Researcher: The target is an FXSXX-COOH protein from Streptomycetaceae. Its site is mostly helical, with a few loop residues, and our design is an 80-residue minibinder.

Target: MSQDALDALRSAGTPVDLLSDTEREIFSTLSPDEVSVLTAIQGRLNDAAAAVQGQVADNNNNTVC

Starting binder: SYLMSLLADMSDALDSLIKKAFKAENPEERVKAVVRLFGIFAHQLRDIMKKAGPDEELDRELEKLERKMERYLEEVKRMN

Computed backbone of the complex, before any changes:
Amino acid sequence: MSQDALDALRSAGTPVDLLSDTEREIFSTLSPDEVSVLTAIQGRLNDAAAAVQGQVADNNNNTVC
Amino acid sequence: SYLMSLLADMSDALDSLIKKAFKAENPEERVKAVVRLFGIFAHQLRDIMKKAGPDEELDRELEKLERKMERYLEEVKRMN
Repeated sequence: MSQDALDALRSAGTPVDLLSDTEREIFSTLSPDEVSVLTAIQGRLNDAAAAVQGQVADNNNNTVC
Repeated sequence: SYLMSLLADMSDALDSLIKKAFKAENPEERVKAVVRLFGIFAHQLRDIMKKAGPDEELDRELEKLERKMERYLEEVKRMN
């Protein structure tokens, strides 16, 4: 019943479905501290990805602000 | 240096998880799983780096992380 770790990673955006059943079982045994570190890393990756996309998504030749 | 700080934290987390994995009942499977996860993280970071533009220092540091991941896989195979 250690699904909380995988649920946390999935909610943070980590593509846990790419992992094998064995790998997912291994990650279901992570401690709360380990889960917190990994979800923080994924969140920071998400934020950085959004920042570079926002940079490109603006209209009107976004070279001048 | 947001990405440099992120990469440093990724490296520290990798080291911590690998240390625990070497002590497990099935260390080879655990090390492979951890390296797989951090490979996914590294792939995401490389995609971000492509969009952000070239950064030689950041690329060098990511390469160091990837080489460390390879080294851990080789080390666990020698534990037999």

How do they meet?

Modeller: Binder helices 1 and 2 cover a hydrophobic strip including target I26, F27, L38, I41 and L45, bordered by charged E23, E34 and R44. Every structure and binding outcome here is predicted rather than measured.

Researcher: Binder E29, on helix 2, grazes target T22 and I26. What does E29A do?

Modeller: Predicted affinity is about the same. Alanine still brushes target I26, and binder R36 gains a salt bridge to target E23. The glutamate seems dispensable, but the starting design stays.

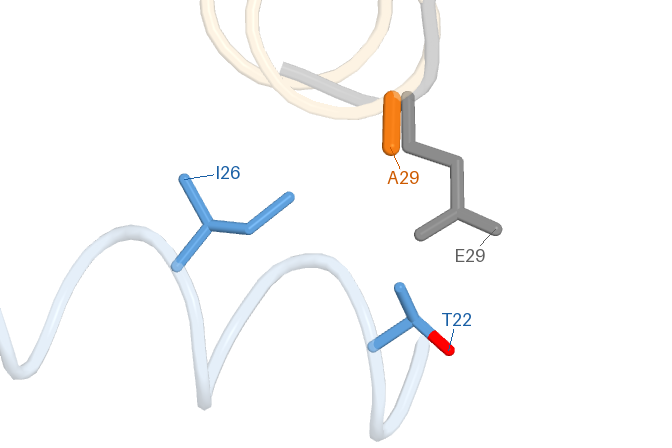
E29A beside target T22 and I26, with the old side chain gray, the new one orange and target residues blue. The close-ups each come from a single predicted structure, whose polar contacts are dashed; a bond that most other predictions lack is treated as absent in the text.

Researcher: Further along, A33 sits against target E23, I26 and F27. What about A33W?

Modeller: That mutant is a poorer predicted binder. Tryptophan adds target L30 and a hydrogen bond to E23's backbone, but binder L37 loses target F27. Its bulk probably disturbs neighbouring packing.

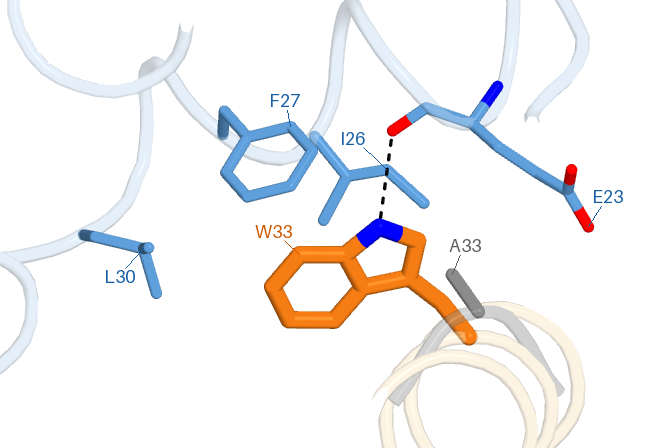
A33W with target E23, I26, F27 and L30.

Researcher: And K23A, at a helix 1 position without lasting target contact?

Modeller: The calculation is indifferent. Alanine makes no lasting contact either, which likely explains it.

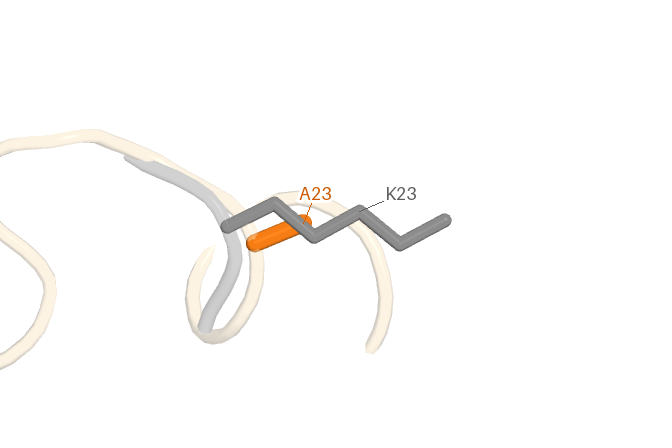
K23A, with no target residue close enough to draw.

Researcher: On helix 2, R30 touches target I26 and hydrogen-bonds to T29. How does R30N fare?

Modeller: It outperforms the start in silico and becomes the best design so far. Asparagine keeps target I26 but loses the hydrogen bond, so the contacts don't explain the gain.

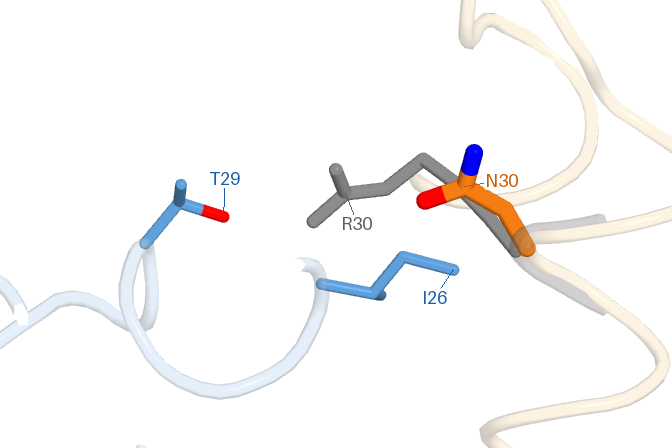
R30N with target I26 and T29.

Researcher: Building on that, consider S5V, M10F, A33P and I48L. Binder S5 hydrogen-bonds to target R44, M10 meets target I41, A33 has its three partners, and I48 covers target L45, A48, A49 and V52.

Modeller: Predicted affinity is far lower. Phenylalanine adds target L45, but valine loses the hydrogen bond and leucine keeps only target A48 and A49. Proline retains its contacts yet may distort helix 2, though no replacement is isolated.

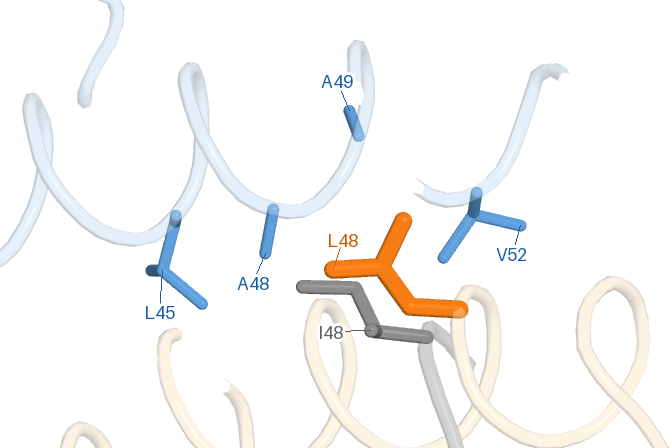
I48L with target L45, A48, A49 and V52.

Researcher: What about S5H, L17I, F41Y and A52E? Besides S5's bond, binder L17 touches target E34 and L38, F41 spans target L38, I41, Q42 and L45, and A52 grazes target V52.

Modeller: This performs comparably in silico. Histidine only brushes target R44, while glutamate rests on target V52. Isoleucine and tyrosine keep their predecessors' partners, probably because their chemistry is similar.

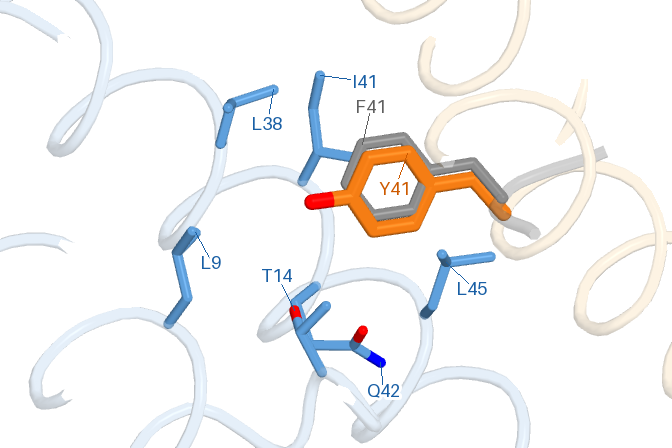
F41Y with target residues including L38, I41, Q42 and L45.

Researcher: And S5N alone, at the serine bonded to target R44?

Modeller: Predicted affinity holds steady. Asparagine merely skims that arginine, suggesting the bond contributes little.

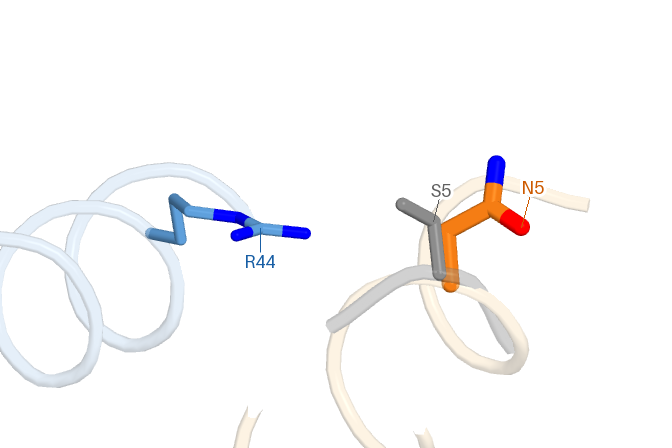
S5N beside target R44.

Researcher: What of A52K, where helix 2 lightly touches target V52?

Modeller: It is neither favored nor disfavored by the calculation. Lysine lies against that valine, but extra contact at this edge seems to matter little.

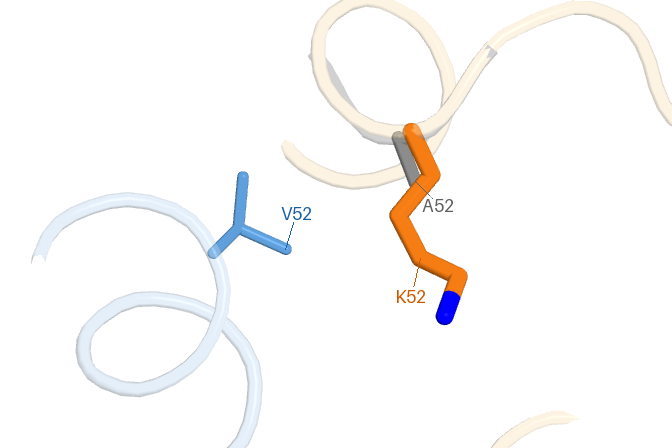
A52K beside target V52.

Researcher: Take L6I, A33R, L37Y and L45E. Binder L6 touches target I41, R44 and L45; A33 meets target E23, I26 and F27; L37 meets target F27 and L38; and binder L45 grazes target L45.

Modeller: The mutant is a much poorer predicted binder. Tyrosine adds target L9 and hydrogen-bonds to T14, but isoleucine loses target I41, arginine loses target E23, and binder Y2 loses its hydrogen bond to target R44's backbone. Crowding at position 33 or charge beside target L45 could be responsible.

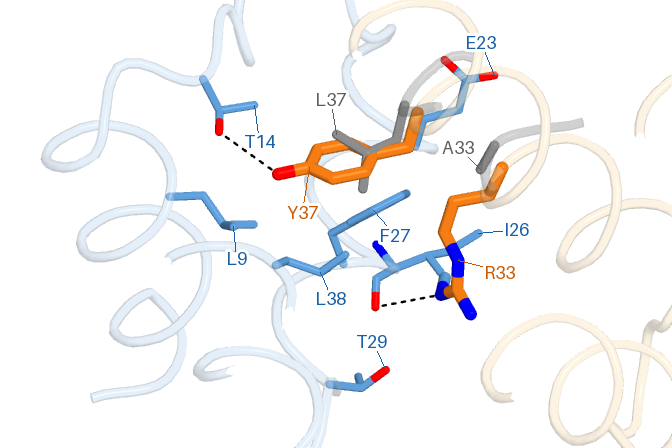
L37Y and A33R with target residues including T14, E23, I26 and F27.

Researcher: What does L45M alone do at that light contact with target L45?

Modeller: Predicted affinity is essentially unchanged. Flexible methionine settles against the leucine, apparently a tolerated hydrophobic exchange.

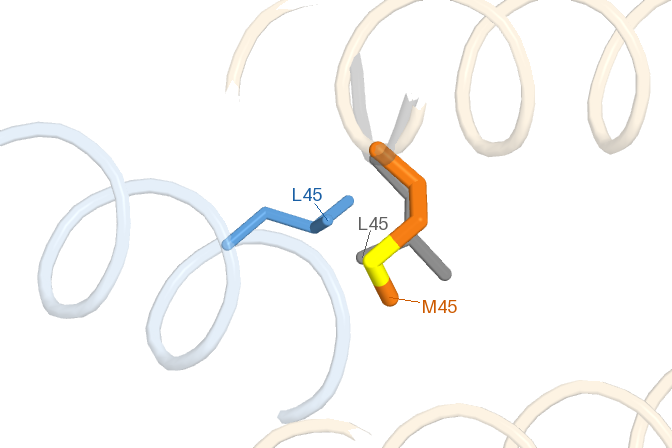
Binder L45M beside target L45.

Researcher: How about L6P, K32Y, R36M and K51H? Binder L6 touches target I41, R44 and L45, K32 has no steady partner, R36 salt-bridges target E23, and K51 meets target V52 and Q53.

Modeller: It is a comparable predicted binder. Proline keeps only target R44, histidine keeps target V52, and tyrosine and methionine touch target E23. The lost salt bridge may be dispensable, or offset by new packing.

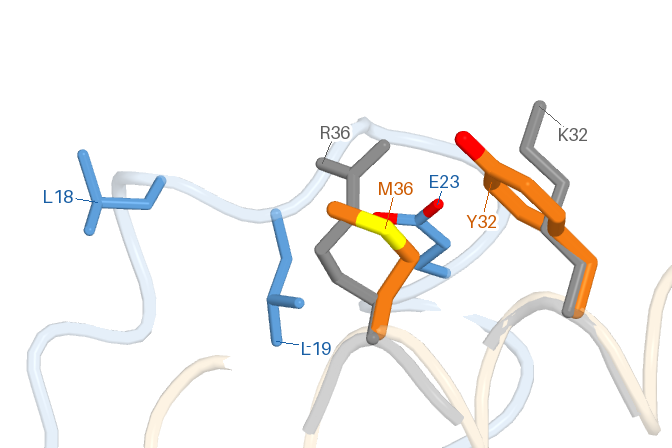
R36M and K32Y with target L18, L19 and E23.

Researcher: And L6I, R36K, L37F and L45F? The original residues lie against target I41, E23, F27 and L45 respectively, among others.

Modeller: The calculation shows no real preference. Isoleucine loses target I41, lysine keeps the salt bridge and bonds to target L18's backbone, F37 adds target L9 and T14, and F45 presses on target L45. Binder Y2 loses its backbone bond, so gains and losses may cancel.

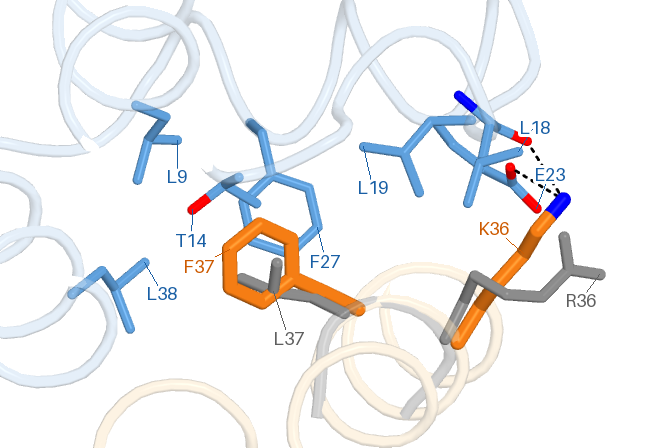
L37F and R36K with target residues including L9, T14, L18 and E23.

Researcher: Consider S16A, E29P, K32L and I48T. Binder S16 and K32 lack steady contacts, E29 skims target T22 and I26, and I48 covers target L45, A48, A49 and V52.

Modeller: Predicted affinity stays level. Threonine keeps only target A48 and V52, and the others make little or no contact. Position 48 apparently tolerates a smaller side chain.

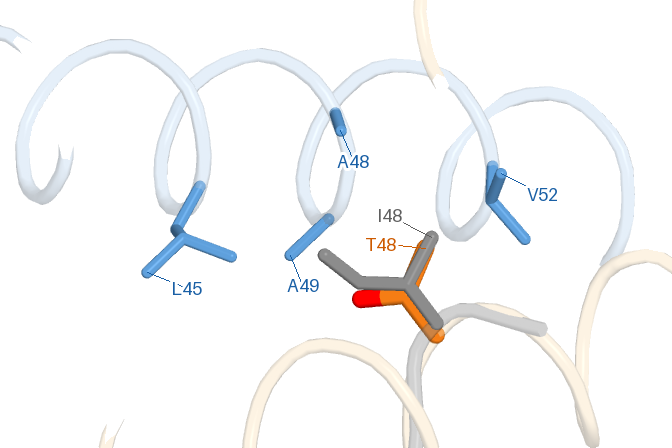
I48T with target L45, A48, A49 and V52.

Researcher: What about L6I with A13L, L37M and Q44Y? Binder L6 has its three partners, A13 grazes target V37 and I41, L37 meets target F27 and L38, and Q44 hydrogen-bonds to target Q42 and touches target L45.

Modeller: This underperforms in silico. L13 gains packing and tyrosine bonds to target N46 instead, but isoleucine loses target I41, and binder M37 and L17 both lose target L38. Disturbed packing there may outweigh the additions.

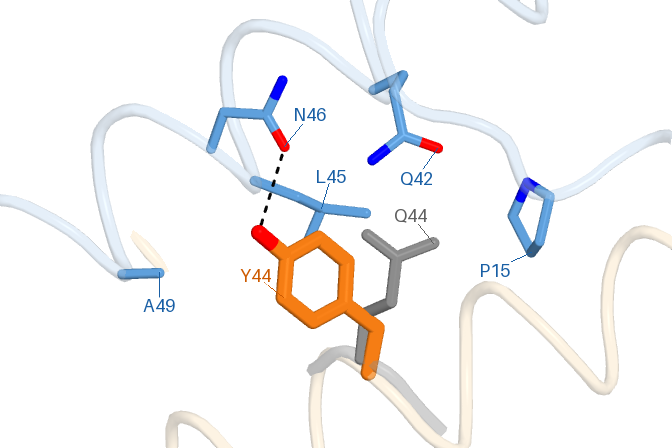
Q44Y with target P15, Q42, L45, N46 and A49.

Researcher: And L17F, I48T, K50E and K77R? On helix 1, L17 touches target E34 and L38; I48 covers the patch from target L45 to V52; binder K50 and helix 3's K77 have no steady partners.

Modeller: The mutant is a better predicted binder and becomes the best design so far. Phenylalanine keeps both partners and adds target L30 and V37, while threonine again holds target A48 and V52. E50 and R77 stay off the interface. The ring plausibly fills a hydrophobic hollow, but its effect isn't isolated.

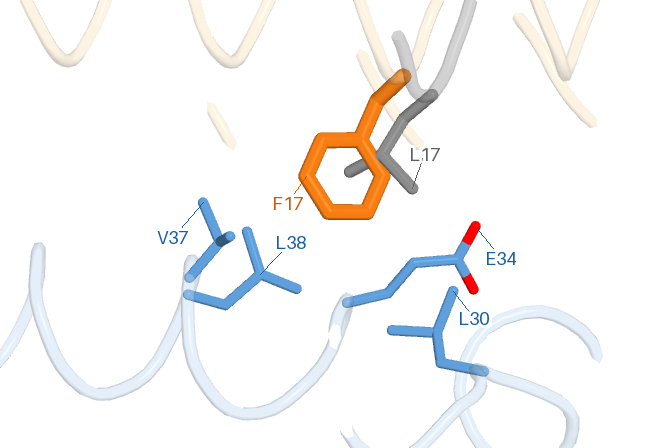
L17F with target L30, E34, V37 and L38.

Researcher: From there, take Y2W, L6A, I40V and F41A. Binder Y2 holds target R44 and A48, L6 meets target R44 and L45, I40 touches target P15, and F41 spans target L38, I41, Q42 and L45.

Modeller: It is strongly disfavored by the calculation. Valine keeps target P15, but the other three retain only glancing contacts. Removing the central ring and the leucine probably leaves a cavity.

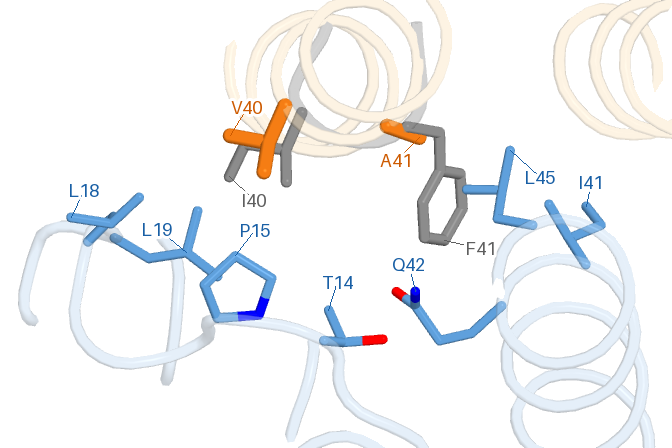
F41A and I40V with target residues including P15, I41, Q42 and L45.

Researcher: What of N30D, A33L, V34L and Q44E? Binder N30 touches target I26, A33 meets target E23, I26 and F27, V34 grazes target F27, and Q44 holds target Q42 and L45.

Modeller: Predicted affinity is much lower. Aspartate only brushes target I26, L34 has no steady contact, glutamate keeps its bond but loses target L45, and binder F17 loses target L30. L33 keeps its partners, though crowding there is again plausible.

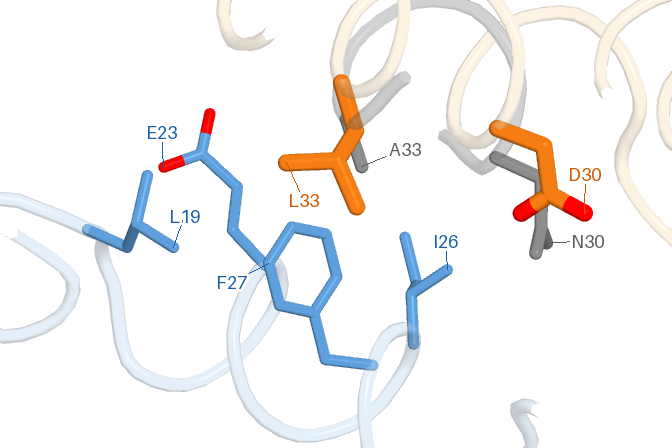
A33L and N30D with target L19, E23, I26 and F27.

Researcher: How about S5W, N30V, Q44W and T48M? Binder S5 now grazes target R44, N30 touches target I26, Q44 bonds to target Q42, and T48 meets target A48 and V52.

Modeller: It underperforms the best design so far in silico. W5 and V30 keep similar contacts, and methionine shifts toward target L45 and A49. W44 reaches target P15 but loses the bond, while binder F41 loses target L38 and Q42. Added bulk may displace that ring.

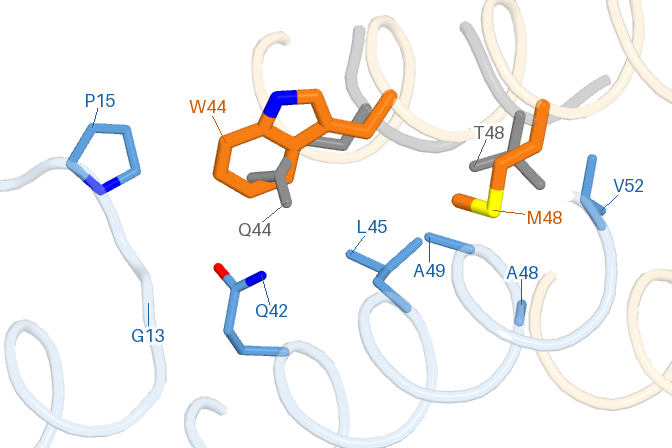
Q44W and T48M with target residues including P15, Q42, L45 and A49.

Researcher: And Y2W, A13V, L45F and A52V? Binder Y2 holds target R44 and A48, A13 skims target V37 and I41, and the other two touch target L45 and V52 respectively.

Modeller: The calculation disfavors it. Tryptophan keeps only target A48, while F45 and V52 retain their partners. V13 engages target V37 and I41, but binder F17 loses target V37. Either loss could contribute.

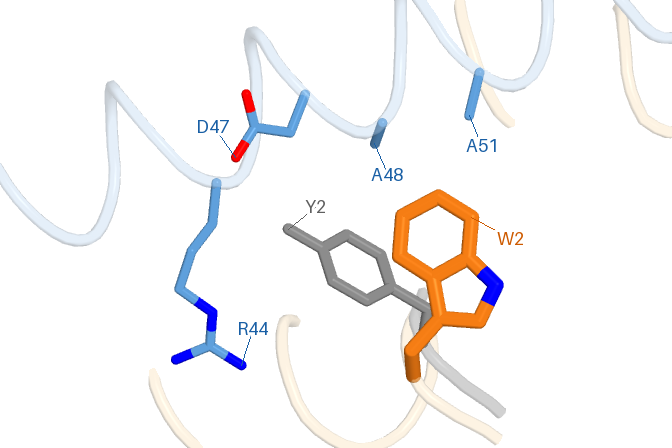
Y2W with target R44, D47, A48 and A51.

Researcher: Which design is best overall?

Modeller: The one carrying L17F, R30N, I48T, K50E and K77R, a better predicted binder than the start, with a confidently modelled interface: SYLMSLLADMSDALDSFIKKAFKAENPEENVKAVVRLFGIFAHQLRDTMEKAGPDEELDRELEKLERKMERYLEEVRRMN

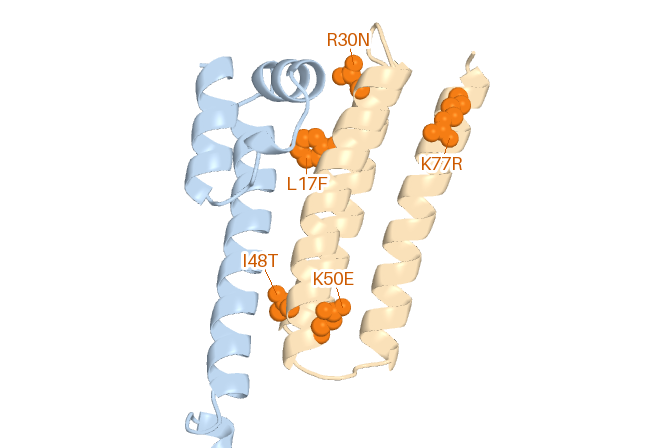
The final complex, with target pale blue, binder pale orange and side chains that differ from the start as orange spheres.

Researcher: What does this target want from a binder?

Modeller: The predictions favor hydrophobic coverage of target F27, L38, I41 and L45, using aromatic rings at binder positions 17 and 41, supported by binder L6, M10 and L37. Around them, binder Y2 and Q44 hydrogen-bond to target R44 and Q42, while binder D9 and K20 pair with target R44 and E34. Asparagine is favored over arginine at binder position 30, and threonine suffices at 48.

They also favor keeping alanine at binder position 33, since every mutant altering it has lower predicted affinity. Enlarging A13, replacing Y2 or Q44, and removing F41's ring look best avoided too, although that evidence comes only from combined replacements.